# Mutations in a nanobody designed against the glycine–tRNA ligase beta subunit

The target was a sequence, possibly a single domain, from the beta subunit of a gammaproteobacterial glycine–tRNA ligase, the enzyme that attaches glycine to its tRNA. The site was largely helical, with a few loop residues, and combined nonpolar and charged side chains.

Target sequence: MLARRPTRPADFDARMKAVSHFRTLEAASALAAANKRVSNILAKSDETLNERVNAATLKEPEEIALAMQVVVLRDKLEPYFAEGRYQEALVELAELRDVIDAFFEKVMVNVEDKELRINRLSMLEKLRELFLRVADISLLQ

Starting nanobody: EVQLVESGGGVVQPGGSLRLSCVASRIEFGGSMPAWYRQTPGNQRDWLATISGDDHPVYADSVKGRFTVSRDNAKNTVYLQMNSLRPEDTALYYCRDTFGDYWGQGTLVTVSS

Computed backbone of the complex, before any changes:
């Protein structure tokens, strides 16, 4: 599909794409690192996860912020894909980096409380699903 | 069927205050994370605030310090207290059940002289 991009002979167009491509590479790198971390945690678990994150079990501010940002970004990305605004979508998704880092810094996933552990794993599954929705964006690089 | 009904919108002068309410049926906000959004014509809905089961609020930077989200589980209602309103706060305001993808119909807030 990348090879099918229409030819654009204008030199100014090529310069603008180079700047956008650099930002997309930074965003894609951040996303790949976050996805690898989340996927590794999920791969180590045999737990049956909840279909829906239980809001009553979200205790720490950092896990609440992550859960909310995953939902917000899911909604934002839907029209971006419909409108072909892939670079903007990837830049938005990369902004999760700080929220994800804060979550892993302050929140323990593998706690003894099973309900809490499964809820945290279920939220990470939702985050992973969001990353997978944008995998095609990274291939546009 | 889940229904969310917003109310409390209206016309207010800059610097004024409004309190929005959202009442839910067939879902209990006590086990949910309700959120407020707003939308101007031609734009996406922007998230504003949400409140967790432990009543911990989280806000978008654009409204932090001016808006307060709260809830009353006995009335199955979530509130948005909006203070120091500005003309750019003019929008259609929606409440949402975050994880269930249920939206209200919206209530209009107009901030103008």

Residues were numbered sequentially along each chain, without an antibody numbering scheme. All structures and binding outcomes came from computation, and none was measured.

Initially, the binder's Met33, Trp47 and Thr50 gathered around target Met68, while its Thr98 and Phe99 lay against target Val71. Binder Arg96 and Asp97 formed salt bridges with target Asp75 and Arg52, respectively. Each design was built from and compared with the reference, the best design up to that point.

## Design 1: G100N

G100N, in CDR3, was predicted to diminish binding. Glycine had only grazed target Arg52, and the variant could not be placed with confidence, leaving no contacts to explain the result. The starting design remained the reference.

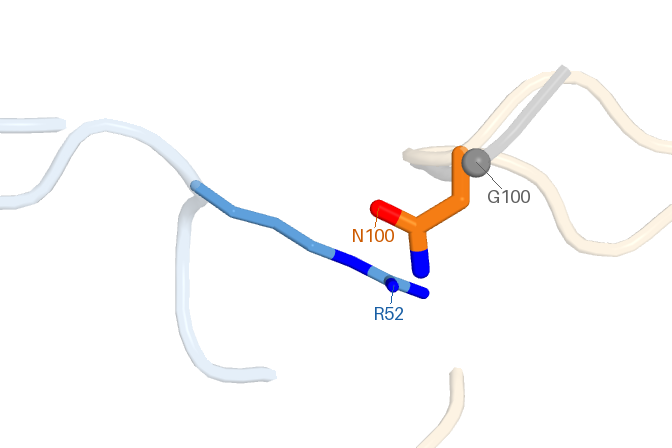
G100N laid onto the earlier pose near target Arg52, with the old side chain gray, the new one orange and target residues blue. Throughout, dashed lines are the polar contacts of just the one model drawn; only those that persist from model to model count as bonds in the text.

## Design 2: D54N

D54N left predicted binding essentially unchanged and was not kept. This CDR2 residue brushed target Leu58 and Lys59 as aspartate, and Ile64 as asparagine. Its charge apparently mattered little at the edge of the interface.

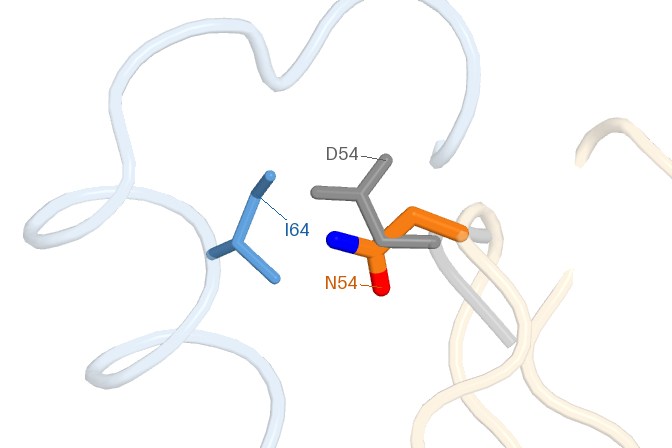
D54N near target Ile64, with the old binder laid onto the new pose.

## Design 3: F99K

With F99K, the modelled interaction became far weaker. The CDR3 phenylalanine had nestled against target Val53, Ala55, Leu58 and Val71, whereas the lysine variant had no reliable pose. A charged side chain was probably a poor match for this nonpolar patch.

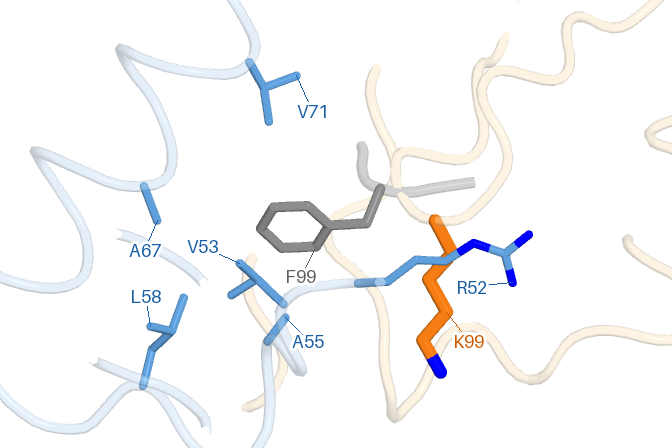
F99K with target Arg52, Val53, Ala55, Leu58, Ala67 and Val71.

## Design 4: G53H

G53H was predicted to boost binding. The CDR2 glycine had made only glancing contact with target Ala55 and Ala56. Histidine packed against Ala55 and Ile64 and hydrogen-bonded to the Ala55 backbone, while binder Ser52 gained contact with target Met68. A ring with polar nitrogens plausibly suited a spot offering both nonpolar surface and accessible backbone. This design became the reference.

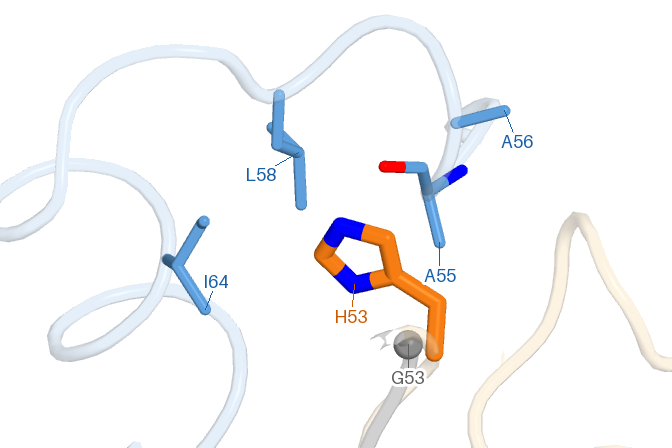
G53H with target Ala55, Ala56, Leu58 and Ile64, the old binder laid onto the new pose.

## Design 5: G100W

G100W was computed to be strongly unfavorable. Tryptophan rested against target Arg52, which glycine had scarcely reached. Although aromatic rings often pair well with arginine, the added contact brought no net benefit and did not explain the loss.

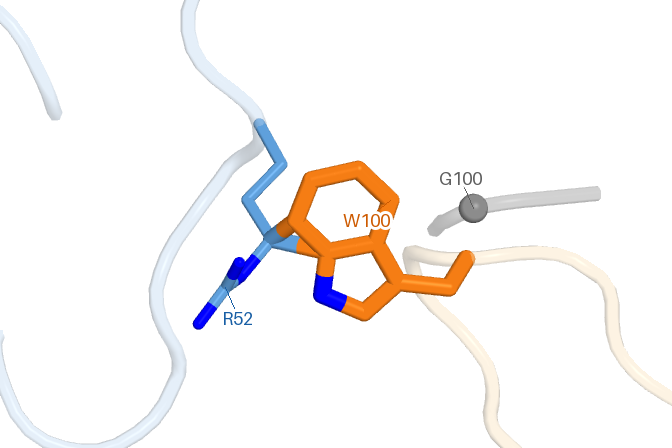
G100W beside target Arg52.

## Design 6: F99T

The F99T variant was predicted to bind far worse. Phenylalanine had covered target Val53, Ala55 and Val71, but threonine reached only Ala55, suggesting that it was too small for the patch. The pose shifted, and binder Ser52 moved from target Met68 to Ile64. Binder Gly31 lost a backbone hydrogen bond with target Ala55, and binder Trp47 lost contact with target Asp75.

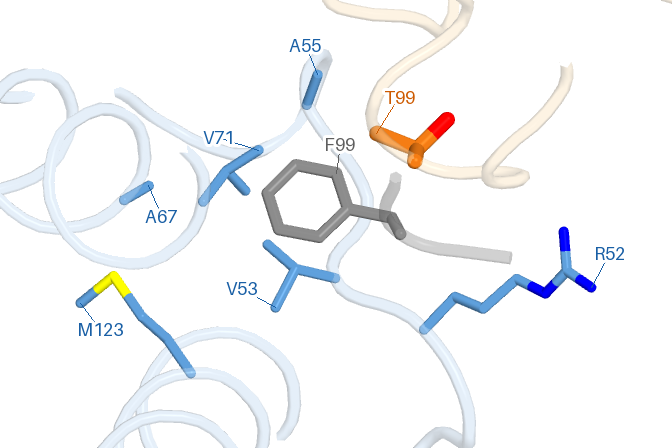
F99T with target residues including Val53, Ala55, Ala67 and Val71.

## Design 7: G100N

Introduced alongside His53, G100N again made the nanobody less likely to bind, by the model. In place of glycine's faint contact, asparagine packed against target Arg52 and hydrogen-bonded to the backbone of target Val53. These gains did not account for the decline, and Gly100 was retained.

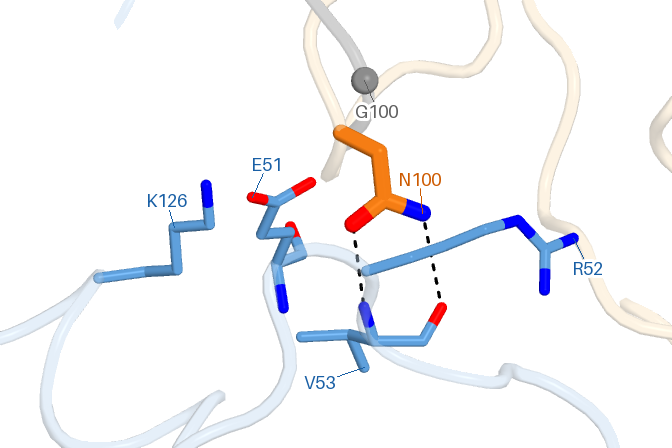
G100N with target Glu51, Arg52, Val53 and Lys126.

## Design 8: M33Y

M33Y, in CDR1, weakened the modelled interaction. Tyrosine kept methionine's contacts with target Ala55, Ala67 and Met68 and added Val71, but binder His53 lost its hydrogen bond to the Ala55 backbone. The rigid ring may have fitted less well beside His53 than flexible methionine, which was retained.

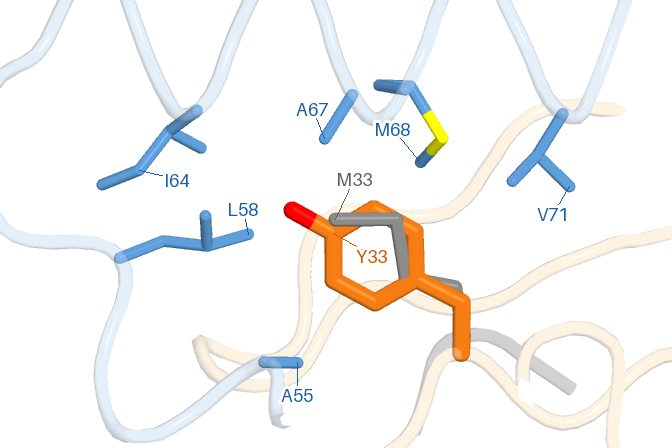
M33Y with target Ala55, Leu58, Ile64, Ala67, Met68 and Val71.

## Design 9: H56Y

H56Y was computed to be favorable. The CDR2 histidine had lightly touched target Met68, and tyrosine made no stable target contact, but the pose shifted. Binder Phe99 gained target Leu58 and Ala67, and binder Met33 exchanged Ala67 for Ile64. The binder's Gly31 lost its backbone hydrogen bond to Ala55, and its Trp47 left Asp75.

The benefit was therefore probably indirect, perhaps through better seating of Phe99. The G53H/H56Y design became the reference.

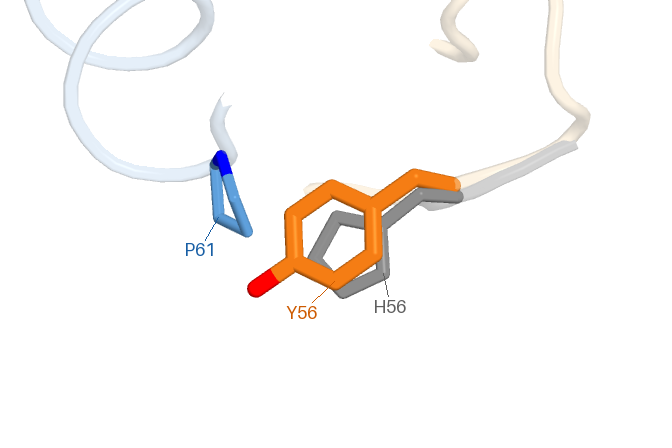
H56Y near target Pro61, with the old binder laid onto the new pose.

## Design 10: Y56L

Y56L was predicted to diminish binding sharply. Leucine skimmed target Met68, where tyrosine had lacked a steady partner, and the pose moved again. Binder Trp47 and Val58 gained contacts with target Asp75 and Val72, respectively. However, binder Met33 lost Ala55 and Ile64, and binder Asp101 lost its salt bridge to target Arg74. Position 56 thus appeared to influence how the whole nanobody sat, and tyrosine was kept.

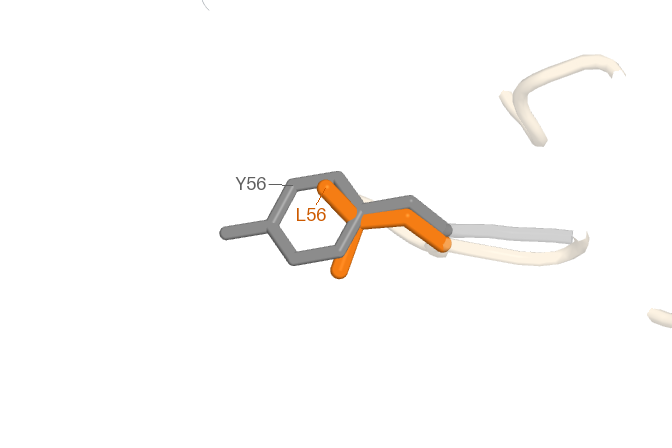
Y56L with the old binder laid onto the new pose and no target residue near enough to draw.

## Design 11: F99Y

By the model, the F99Y variant was much less likely to bind. Tyrosine kept target Val53 and Val71 and hydrogen-bonded to the Ala67 backbone, but gave up packing against Ala55, Leu58 and Ala67. Binder Met33 switched from target Ile64 to Ala67. Accommodating the hydroxyl probably displaced the ring. Together with lysine and threonine, this suggested that the patch favored a large, wholly nonpolar side chain.

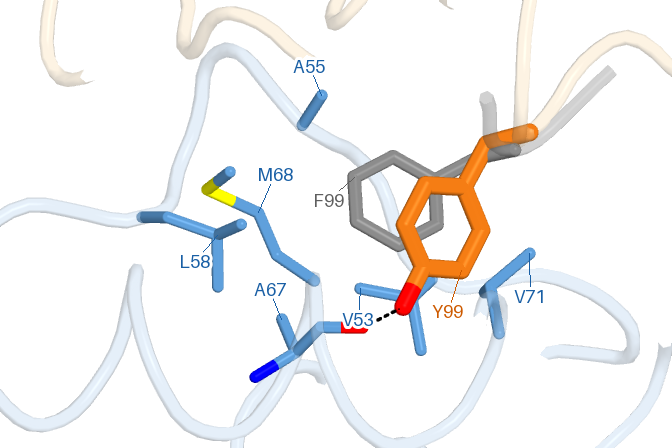
F99Y with target Val53, Ala55, Leu58, Ala67, Met68 and Val71.

## Design 12: V58F

The modelled interaction grew stronger with V58F. Valine at this CDR2 position had contacted only target Met68, whereas phenylalanine also reached Ile64 and Ala65. The larger ring likely buried more of the helix's nonpolar face, and no contacts were lost elsewhere. G53H/H56Y/V58F became the reference.

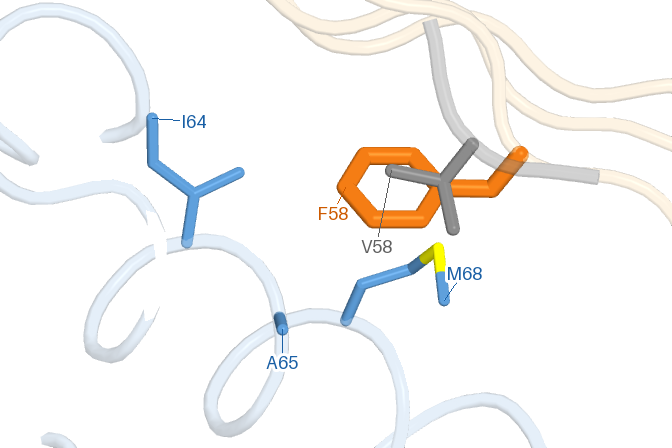
V58F with target Ile64, Ala65 and Met68.

## Design 13: T98V

The T98V variant was predicted to bind worse and was set aside. Both side chains at this CDR3 position lay against target Val71. Elsewhere, binder Tyr37 lost its hydrogen bond to target Asp75, and contact with target Ile64 passed from binder His53 to Ser52. Because valine resembles threonine in shape, the hydroxyl may have helped organize the surrounding interface.

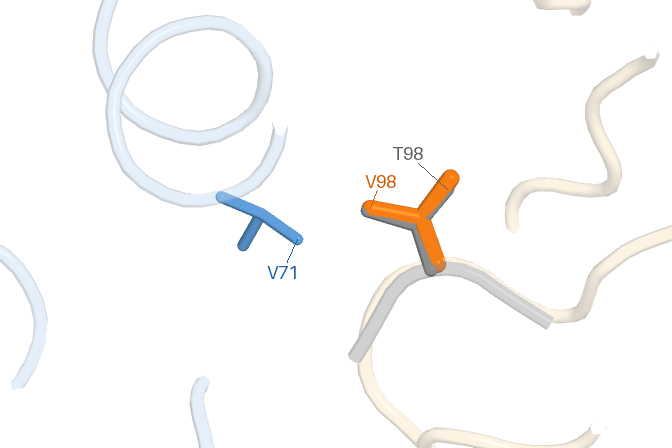
T98V beside target Val71.

## Design 14: G31S

G31S was computed to be roughly neutral and was not carried forward. Glycine and serine alike made only marginal contact with target Ala55 and Ala56, so this CDR1 position seemed to tolerate a small side chain without using it.

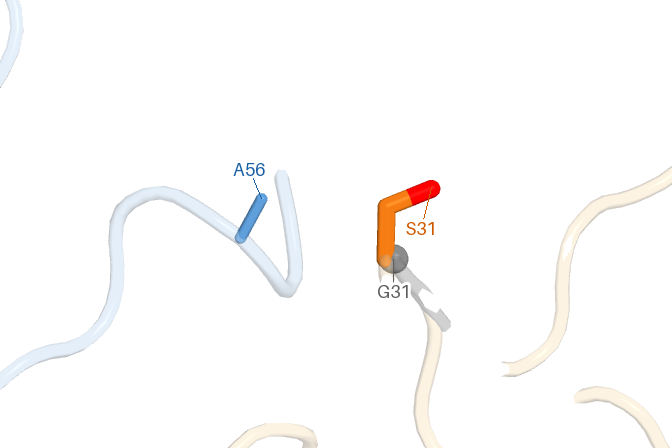
G31S near target Ala56.

## Design 15: R96W

R96W made the modelled interaction much weaker. The CDR3 arginine had formed a salt bridge with target Asp75, despite lying near the like-charged Arg74. Tryptophan packed against Val71 and Asp75 instead, and the backbone of binder Phe99 gained a hydrogen bond to target Arg52. The salt bridge was apparently worth more than these contacts and any relief of repulsion.

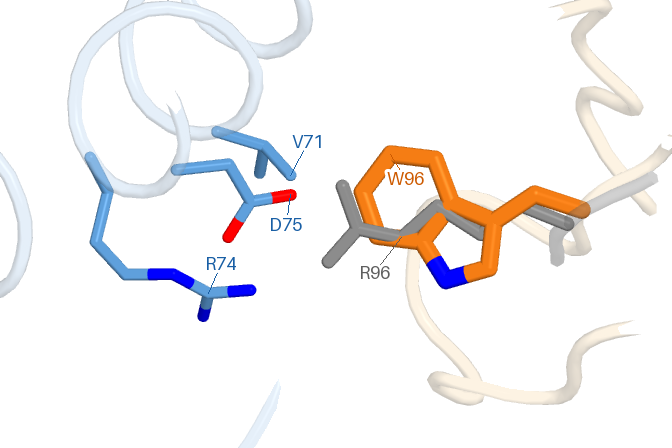
R96W with target Val71, Arg74 and Asp75.

## Design 16: G100M

G100M had little effect on predicted binding, so the reference stood. Methionine lay along target Arg52, turning glycine's slight touch into packing, as asparagine and tryptophan had done. Its flexibility may explain why it was tolerated when they were not, although the contacts did not settle this.

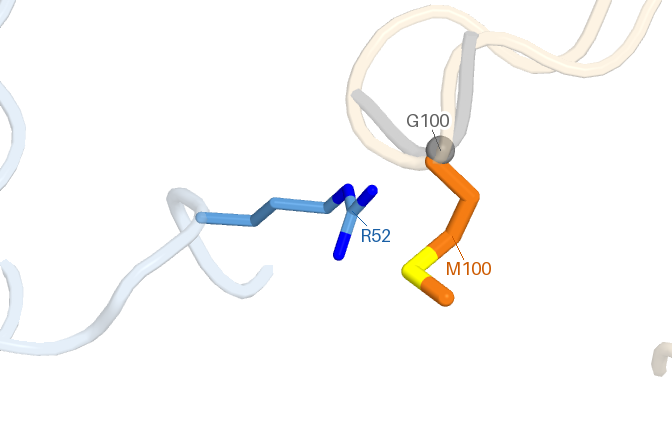
G100M beside target Arg52.

## The best design

The best design was G53H/H56Y/V58F. It had a confidently modelled interface and was predicted to bind far better than the starting nanobody.

Final sequence: EVQLVESGGGVVQPGGSLRLSCVASRIEFGGSMPAWYRQTPGNQRDWLATISHDDYPFYADSVKGRFTVSRDNAKNTVYLQMNSLRPEDTALYYCRDTFGDYWGQGTLVTVSS

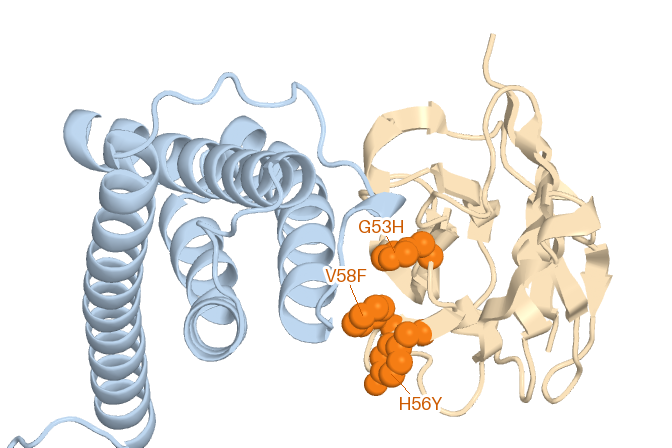
The final complex, with the target pale blue, the binder pale orange and the side chains that differ from the start as orange spheres.

## What the predictions favored against this target

The predictions favored broad nonpolar coverage of the target from Val53 to Val72. On the binder, this meant phenylalanine at 99 against target Val53, Ala55, Leu58, Ala67 and Val71, and phenylalanine at 58 against Ile64, Ala65 and Met68. Flexible Met33 was preferred to tyrosine and joined Trp47 and Thr50 around target Met68.

Polar binder residues complemented this core. His53 combined packing with hydrogen bonds to the backbone of target Ala55 and Leu58. Arg96 and Tyr37 engaged target Asp75, and Asp101 paired with target Arg74. Threonine was favored over valine at 98, and tyrosine over histidine or leucine at 56, apparently for indirect reasons.

The predictions argued against small, charged or hydroxyl-bearing replacements for Phe99, against trading the Arg96 salt bridge for bulk, and against asparagine or tryptophan at 100. Conservative mutations at 31 and 54 made little difference. Added contacts were not enough in themselves, particularly when they cost the binder existing packing or polar pairings.